# Substitutions in a nanobody against a pilus assembly protein

The target is a pilus assembly protein from Acidobacteriota. The starting nanobody covers one face of a helix that mixes charged and hydrophobic side chains, and reaches onto a second helix and nearby loops.

Target sequence: MEFLLSIMTVMFVLFWMWEGTMVVYTYSVLSDSAKEGVRYAMVHGPGNSNCSGPAPSTSSACPDPSADNVAAVVKDYAGYSFHNLSAMQVAVSYPDSTNAASNRVRVVVNYDFVPYIKLPWNPPHLKAVADGRVVN

Starting nanobody: QVQLQESGGGLVQPGGSLRLSCAASGSTSGISYMGWYRQAPGKQRELVAAIYGGYGKEYADSVKGRFTISRDNAKNTVYLQMNSLKPEDTAVYYCTALDPRYYPFYWGQGTQVTVSS

A model of the two together, with the target as the first chain:
Amino acid sequence: MEFLLSIMTVMFVLFWMWEGTMVVYTYSVLSDSAKEGVRYAMVHGPGNSNCSGPAPSTSSACPDPSADNVAAVVKDYAGYSFHNLSAMQVAVSYPDSTNAASNRVRVVVNYDFVPYIKLPWNPPHLKAVADGRVVN
Amino acid sequence: QVQLQESGGGLVQPGGSLRLSCAASGSTSGISYMGWYRQAPGKQRELVAAIYGGYGKEYADSVKGRFTISRDNAKNTVYLQMNSLKPEDTAVYYCTALDPRYYPFYWGQGTQVTVSS
Repeated sequence: MEFLLSIMTVMFVLFWMWEGTMVVYTYSVLSDSAKEGVRYAMVHGPGNSNCSGPAPSTSSACPDPSADNVAAVVKDYAGYSFHNLSAMQVAVSYPDSTNAASNRVRVVVNYDFVPYIKLPWNPPHLKAVADGRVVN
Repeated sequence: QVQLQESGGGLVQPGGSLRLSCAASGSTSGISYMGWYRQAPGKQRELVAAIYGGYGKEYADSVKGRFTISRDNAKNTVYLQMNSLKPEDTAVYYCTALDPRYYPFYWGQGTQVTVSS
């Protein structure tokens, strides 16, 4: 009896360590994905014919004014690690109102973590943020 | 460079099914993302389904459970199986692709899908 309880206790501890490791790994992927999206956005400002985001002038509007391409780059990077990207939400914003050079771009990635074992409480909600400035 | 050719669109009655295909040709070895957008008359284009990074999938809420995206990596072809079609699914369906190494996003010319009696 006591031997079985000791094994069950050890297995429970190992399970918690494994789940914690997977949460950290998942966050690392989200953070790297957000940075990749920022890298793309930094070089796709108004000087690029395939630019993304809100251009400073309506006469030179970008082909991708809502920055959907930036979000797709983020999800494409994460798609090598995650099989269900519907749980991943990507928000791209330009705090300075346009994608002009030296203006900021921000990528926020939200993800509803799906644990390997069902738990009686809600899974953790993960959020990663990356910032950069448009170069071109 | 990459060319995308859509096929499989057409007229179908409500409740029917269609299978769209999108074949990528040209310099396709680096393509990791492929997906489908649709644009109904007078509306903004919207994402329907996508495969990211070779196997990560996303569906729009309006098509979950009815549409299935799949990909043949050997042929660089993506398929969209559309079941239980509704009149609100009527739109031009565009294929899109990305090579992540700094290339522009590629778009097909579109294929019309019409769901009406």

Residues are numbered sequentially along each chain, without an antibody numbering scheme. All structures and effects described here are computed, and none was measured.

The nanobody's CDR1 meets target Asp76. CDR2 covers target Lys75, Asp76, Tyr80, His83 and Leu85, while CDR3 lies over target Tyr40, Asn50, Asn69, Ala72, Val73 and Asp76. Every substitution is in the nanobody. Each design is built on and compared with the working design, initially the starting nanobody, and replaces it only if predicted to bind better.

## Y33R+F105Y

Y33R+F105Y is predicted to impair binding. Tyr33 in CDR1 rests against target Asp76, and Phe105 in CDR3 fits among target Tyr40, Asn69, Ala72 and Val73. The variant has no reliable placement on the target. Arginine could in principle pair with the aspartate, while the added hydroxyl may suit the largely nonpolar site poorly, but the two effects cannot be separated.

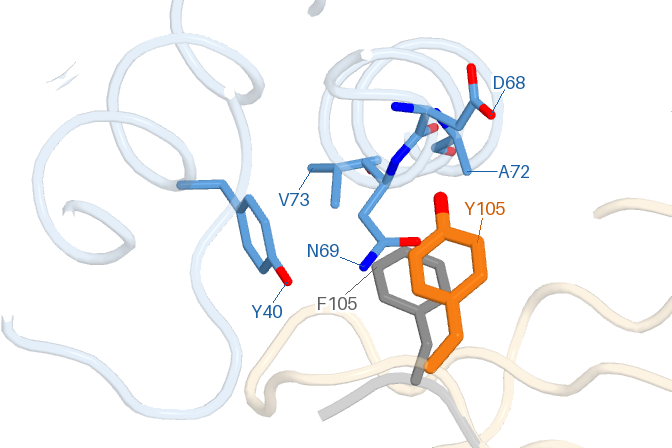
F105Y overlaid on the earlier pose near target Tyr40, Asn69, Ala72 and Val73, with the old side chain gray, the new one orange and target residues blue. Throughout, dashed lines are the polar contacts of just the one model drawn; the description keeps to bonds found in a majority of the models.

## S32D+Y59K

This pair gives a poorer predicted binder. Ser32 in CDR1 hydrogen-bonds to target Asp76, whereas Tyr59 in CDR2 only grazes target Ser86. The new complex is too uncertain to inspect, though placing one carboxylate beside another plausibly causes repulsion.

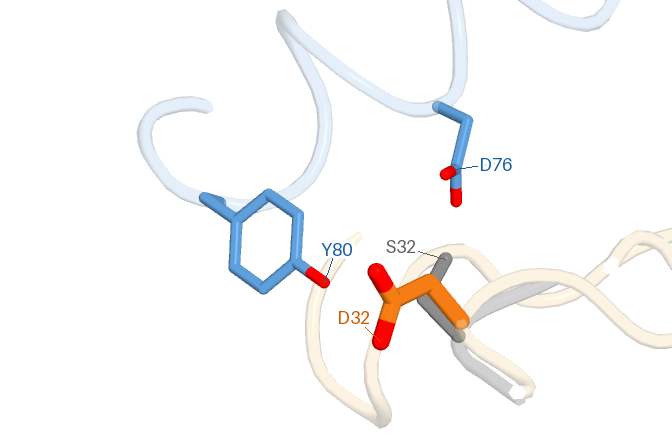
S32D overlaid on the earlier pose, with target Asp76 and Tyr80.

## Y33G+Y55I

Y33G+Y55I leaves predicted binding about the same and is not kept. Gly33 replaces the ring's contact with a backbone hydrogen bond to target Asp76. In CDR2, Ile55 retains the tyrosine's contacts with target Tyr80 and His83, adds Phe82, and bonds backbone to backbone with Gly79. The nanobody's Phe105 loses target Tyr40 and Val73, which may offset these gains.

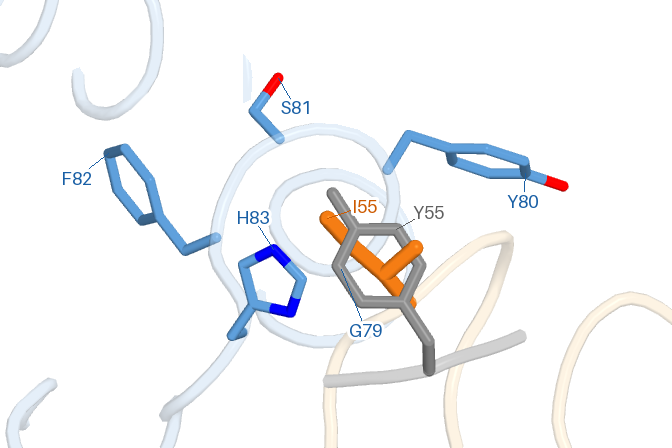
Y55I beside target Gly79, Tyr80, Phe82 and His83.

## Y52G+Y55W

With Y52G+Y55W, the nanobody is expected to be a weaker binder, and its pose becomes uncertain. Tyr52 in CDR2 spans target Lys75, Asp76 and Leu85, a surface that glycine has no side chain to cover. Tryptophan may also fit poorly where Tyr55 meets target Tyr80 and His83.

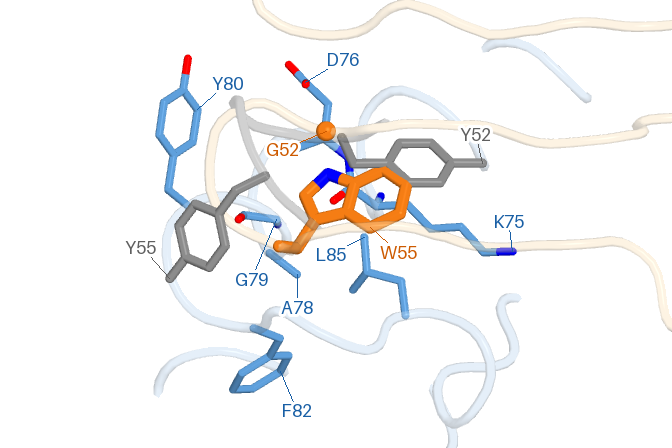
Y52G+Y55W overlaid on the earlier pose near target Lys75, Asp76, Tyr80 and Leu85.

## G56P+K57I

The predicted effect of G56P+K57I is negative, with no dependable pose. In CDR2, Gly56 skims the target around Gly79 and Phe82, and Lys57 forms backbone hydrogen bonds with target His83 and Leu85. Proline restricts the backbone and could disturb that pairing.

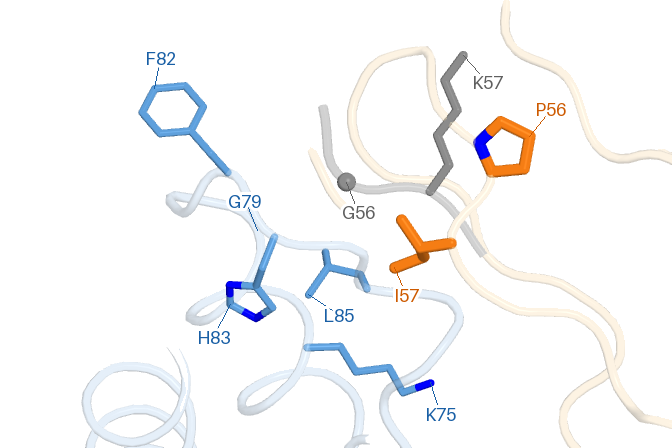
G56P+K57I near target Gly79, Phe82, His83 and Leu85.

## S32I+F105P

S32I+F105P is a poorer predicted binder. Isoleucine cannot supply Ser32's side-chain hydrogen bond to target Asp76, and proline offers much less than Phe105 to the patch around target Tyr40 and Val73. Either loss could explain why the nanobody finds no convincing position.

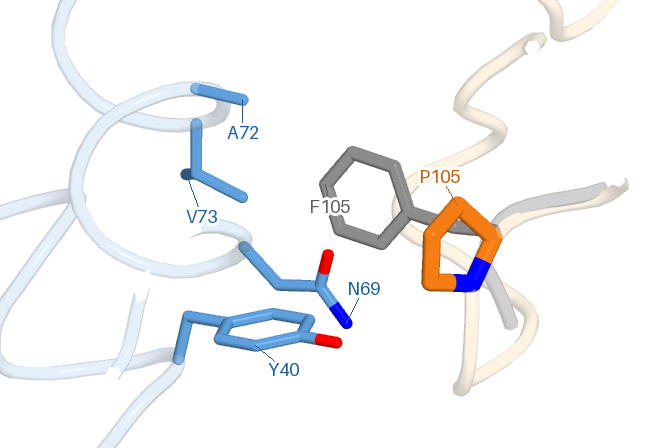
F105P overlaid on the earlier pose among target Tyr40, Asn69, Ala72 and Val73.

## G56I+E58D

These two CDR2 substitutions are predicted to impair binding and leave the pose unresolved. Glu58 forms a salt bridge with target Lys75, and aspartate keeps the charge but may fall short. Isoleucine also adds bulk where Gly56 passes close to the target.

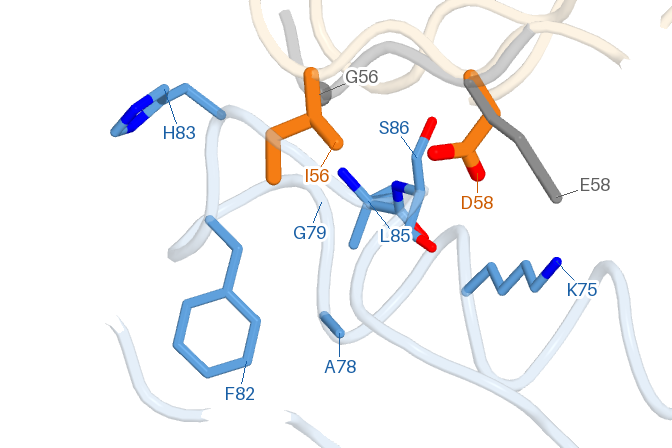
G56I+E58D overlaid on the earlier pose near target Lys75, Gly79, His83 and Leu85.

## Y52A+F105Y

Y52A+F105Y is expected to be a weaker binder, again without a trustworthy pose. Alanine removes the ring that covers target Lys75, Asp76 and Leu85, while Tyr105 brings a hydroxyl to the site by target Ala72 and Val73. Both designs containing F105Y fare worse, but neither tests it alone.

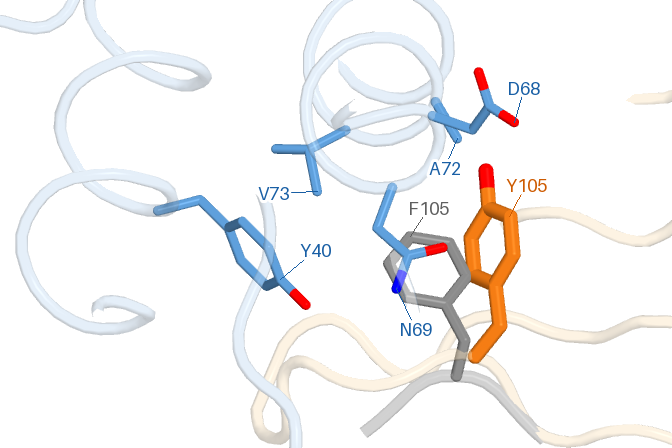
F105Y overlaid on the earlier pose, with target Tyr40, Asp68, Asn69, Ala72 and Val73.

## G53Y+P100I

For G53Y+P100I, the predicted effect is negative. Gly53 in CDR2 hydrogen-bonds through its backbone to target Asp76, which Pro100 in CDR3 only brushes. Both replacements alter backbone freedom near this aspartate, but no clear pose emerges to show which matters.

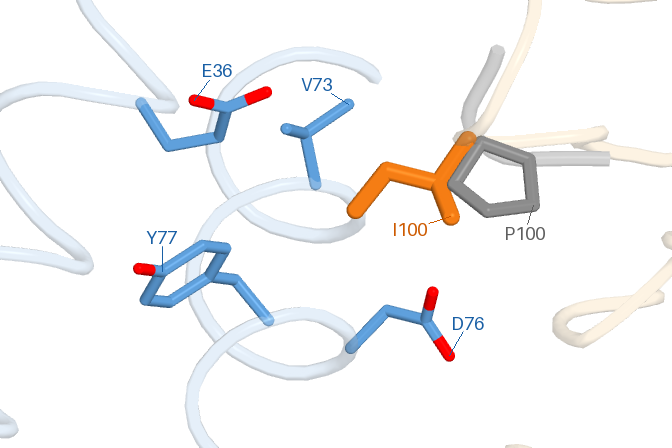
P100I near target Glu36, Val73, Asp76 and Tyr77.

## Y55L

Y55L alone is predicted to impair binding. The aromatic contact with target Tyr80 and His83 goes, and no reliable arrangement takes its place. Since isoleucine is tolerated here alongside Y33G, ring loss is an incomplete explanation; side-chain shape or the accompanying substitution may matter.

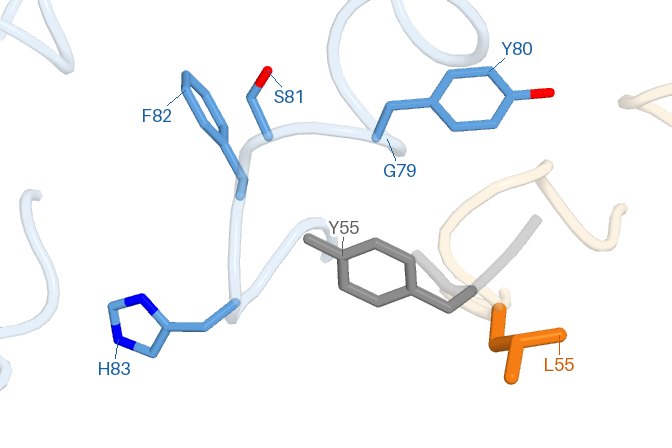
Y55L beside target Gly79, Tyr80, Phe82 and His83.

## Y33R+E58F

Y33R+E58F yields a poorer predicted binder whose placement is uncertain. Phenylalanine cannot form Glu58's salt bridge with target Lys75. Any attraction between Arg33 and target Asp76 apparently fails to compensate, and the arginine may itself be unfavorable.

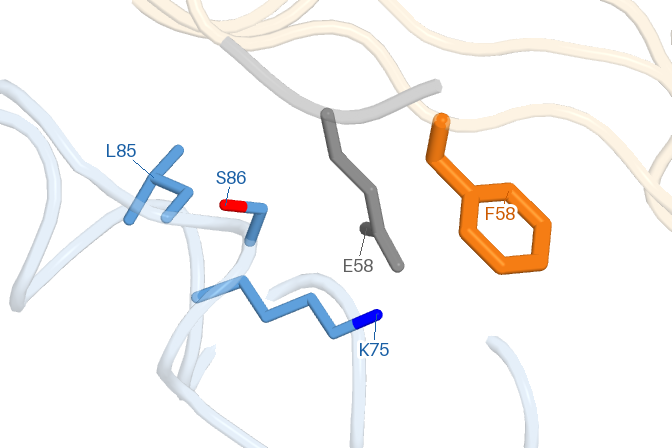
E58F near target Lys75, Leu85 and Ser86.

## E58R+F105M

This combination is expected to be a weaker binder. Arg58 puts a positive charge where glutamate paired with target Lys75, and Met105 replaces the flat ring against target Tyr40 and Val73 with a flexible chain. With no settled pose, both remain plausible causes.

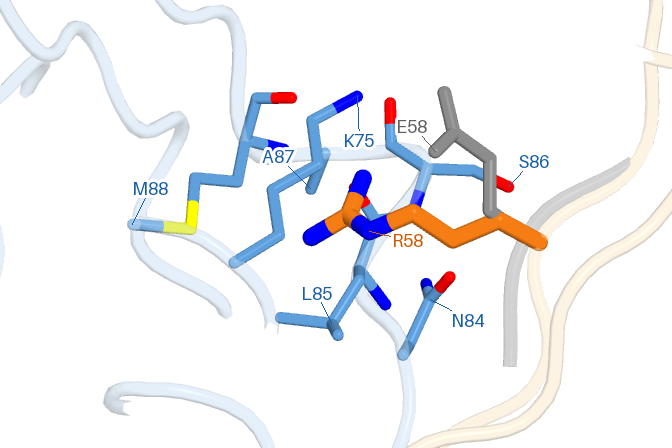
E58R overlaid on the earlier pose near target Lys75, Leu85 and Ser86.

## P100R+P104R

P100R+P104R is predicted to improve binding and becomes the working design. In CDR3, Pro100 hardly reached target Asp76, whereas the longer Arg100 hydrogen-bonds to target Tyr80. Arg104 gives up proline's contact with target Asn50 and finds no stable partner, and the nanobody's Leu98 leaves target Val73. The new bond may help, as may added positive charge or a freer loop.

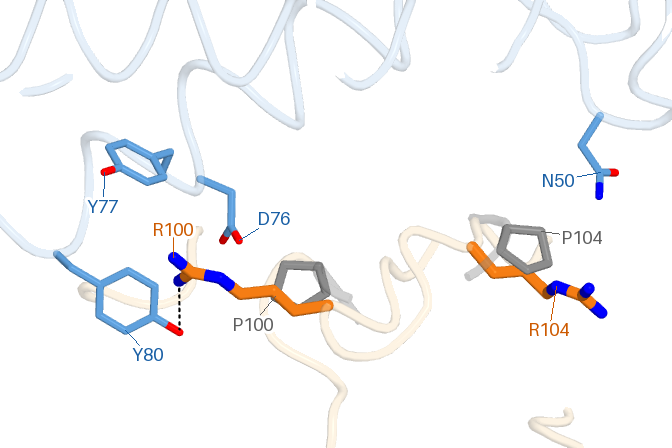
P100R+P104R with target Asn50, Asp76, Tyr77 and Tyr80.

## Y33G+G54R

Y33G+G54R is a better predicted binder, and both substitutions are carried forward. Gly33 trades the ring's contacts with target Ala72 and Asp76 for a backbone hydrogen bond to Asp76. In CDR2, Gly54 only skimmed target Gly79 and Tyr80, but Arg54 bonds backbone to backbone with the first and lies against the second.

The nanobody's Tyr55 gains the same two contacts, and Ser32 takes over from Arg100 in hydrogen-bonding to target Tyr80. A closer fit at this end of the helix probably explains the gain, although neither substitution is isolated.

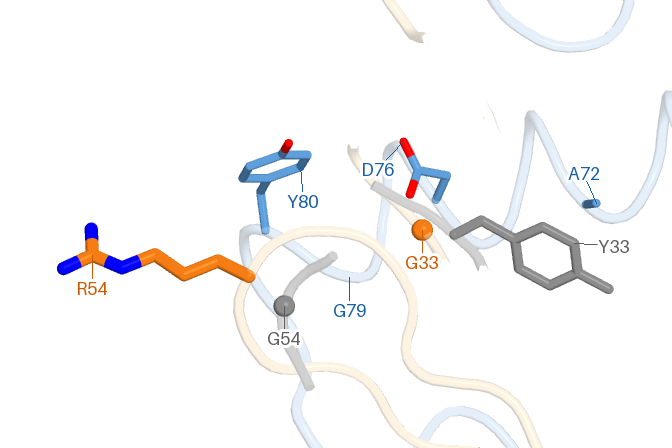
Y33G+G54R beside target Ala72, Asp76, Gly79 and Tyr80.

## Y52M+Y59G

Predicted binding is essentially unchanged by Y52M+Y59G, so the working design stays. Met52 covers the same target residues as the tyrosine: Ala72, Lys75, Asp76 and Leu85. Gly59 preserves the backbone hydrogen bond that Tyr59 now makes to target Ser86. Given the glycine and alanine designs, position 52 seems to need bulk more than aromaticity.

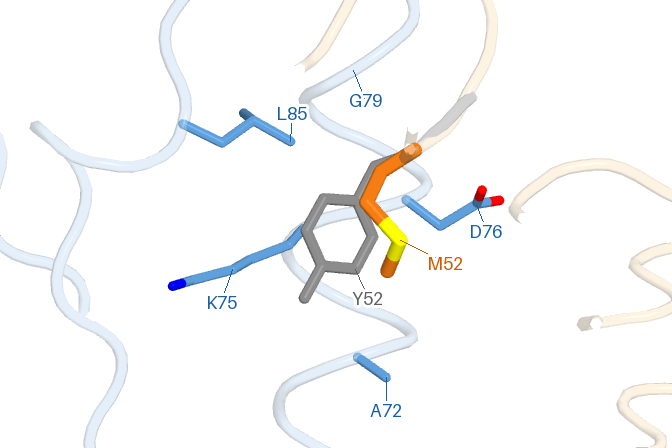
Y52M against target Ala72, Lys75, Asp76 and Leu85.

## F105L

The predicted effect of F105L is strongly negative, and the pose is no longer well defined. As the only substitution, it shows that a hydrophobic side chain is not automatically enough here. Leucine probably cannot match the ring's broad contact with target Tyr40, Asn69, Ala72 and Val73.

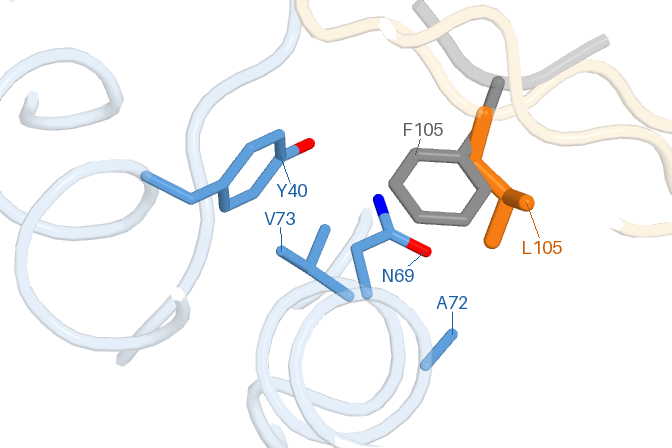
F105L among target Tyr40, Asn69, Ala72 and Val73.

## G53Y

With G53Y, the nanobody is expected to be a stronger binder, and this becomes the working design. Tyr53 loses glycine's backbone hydrogen bond to target Asp76 and makes no lasting contact itself. Instead the nanobody shifts, bringing framework Tyr37 against target Asp68 and into hydrogen bonds with target Asn69. Ser32, Gly33 and Tyr52 lose their respective contacts with target Tyr80, Asp76 and Leu85.

The benefit therefore seems indirect. The earlier loss with this substitution may reflect its partner, P100I, or the different background.

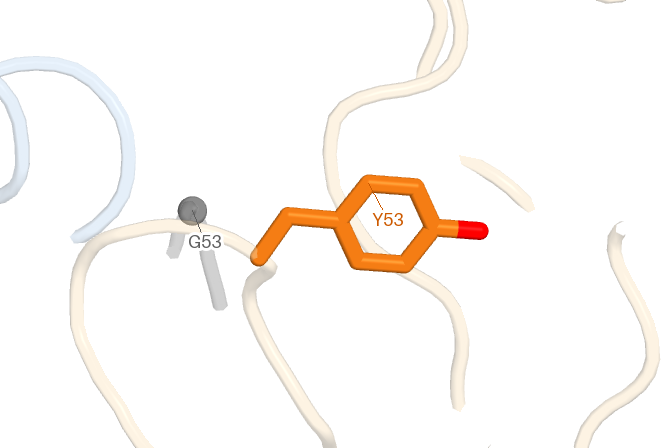
G53Y with the old binder overlaid on the new pose, where no target residue is near enough to be drawn.

## R54G+L98F

R54G+L98F is a much poorer predicted binder and is not kept. Gly54 loses arginine's contacts with target Gly79 and Tyr80. In CDR3, Phe98 keeps leucine's contact with target Asp76 and adds Tyr40 and Val73.

The pose shifts, and the nanobody's Tyr103 reaches target Glu36, Val43 and His44. However, framework Tyr37 loses its bonds to target Asn69, and framework Gln44 leaves target Pro65. The new contacts apparently cannot replace those lost at both ends of the helix.

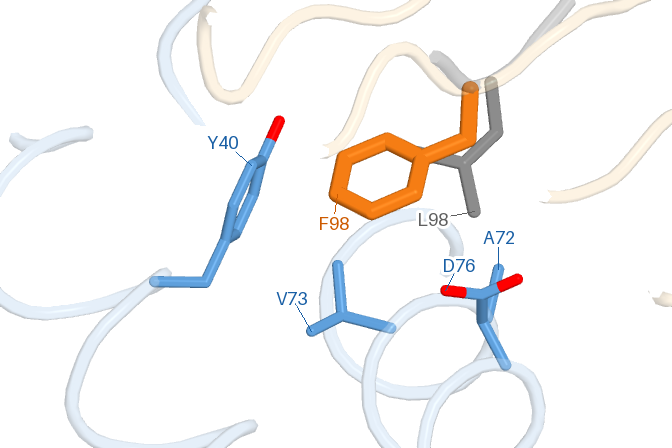
L98F beside target Tyr40, Ala72, Val73 and Asp76.

## What the predictions favor

The best design carries Y33G+G53Y+G54R+P100R+P104R. It is expected to be a much stronger binder than the starting nanobody, with moderate confidence in its modelled interface.

Final nanobody: QVQLQESGGGLVQPGGSLRLSCAASGSTSGISGMGWYRQAPGKQRELVAAIYYRYGKEYADSVKGRFTISRDNAKNTVYLQMNSLKPEDTAVYYCTALDRRYYRFYWGQGTQVTVSS

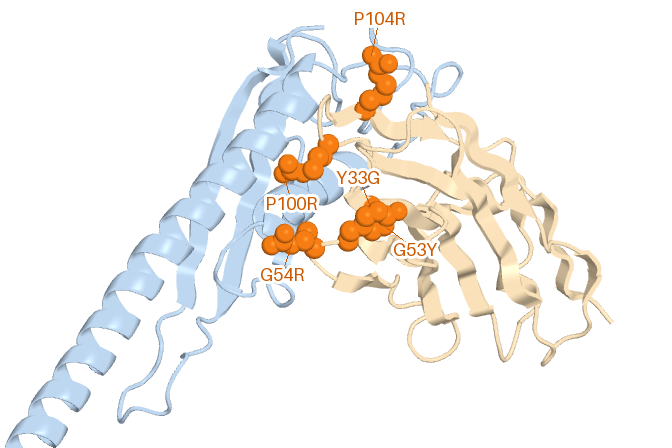
The final complex, with the target pale blue, the nanobody pale orange and side chains that differ from the start as orange spheres.

The predictions favor phenylalanine at nanobody position 105, over target Tyr40, Ala72 and Val73, and a sizeable side chain, tyrosine or methionine, at 52. They favor complementing the helix's charges: Glu58 pairs with target Lys75, while Ser32 hydrogen-bonds to target Asp76 and Arg100 now forms a salt bridge with it.

At one end of the helix, Arg54 and Arg100 lie against target Tyr80, and Tyr55 reaches the adjoining loop from Leu85 to Met88. At the other, framework Tyr37 hydrogen-bonds to target Asn69, in a pose that appears with tyrosine at 53.

The clearest substitutions to avoid are F105L and, in the starting background, Y55L. Paired designs also argue, less directly, against shrinking position 52 to alanine or glycine, replacing Ser32 or Glu58, crowding Gly56, and combining the removal of Arg54 with a larger residue at 98.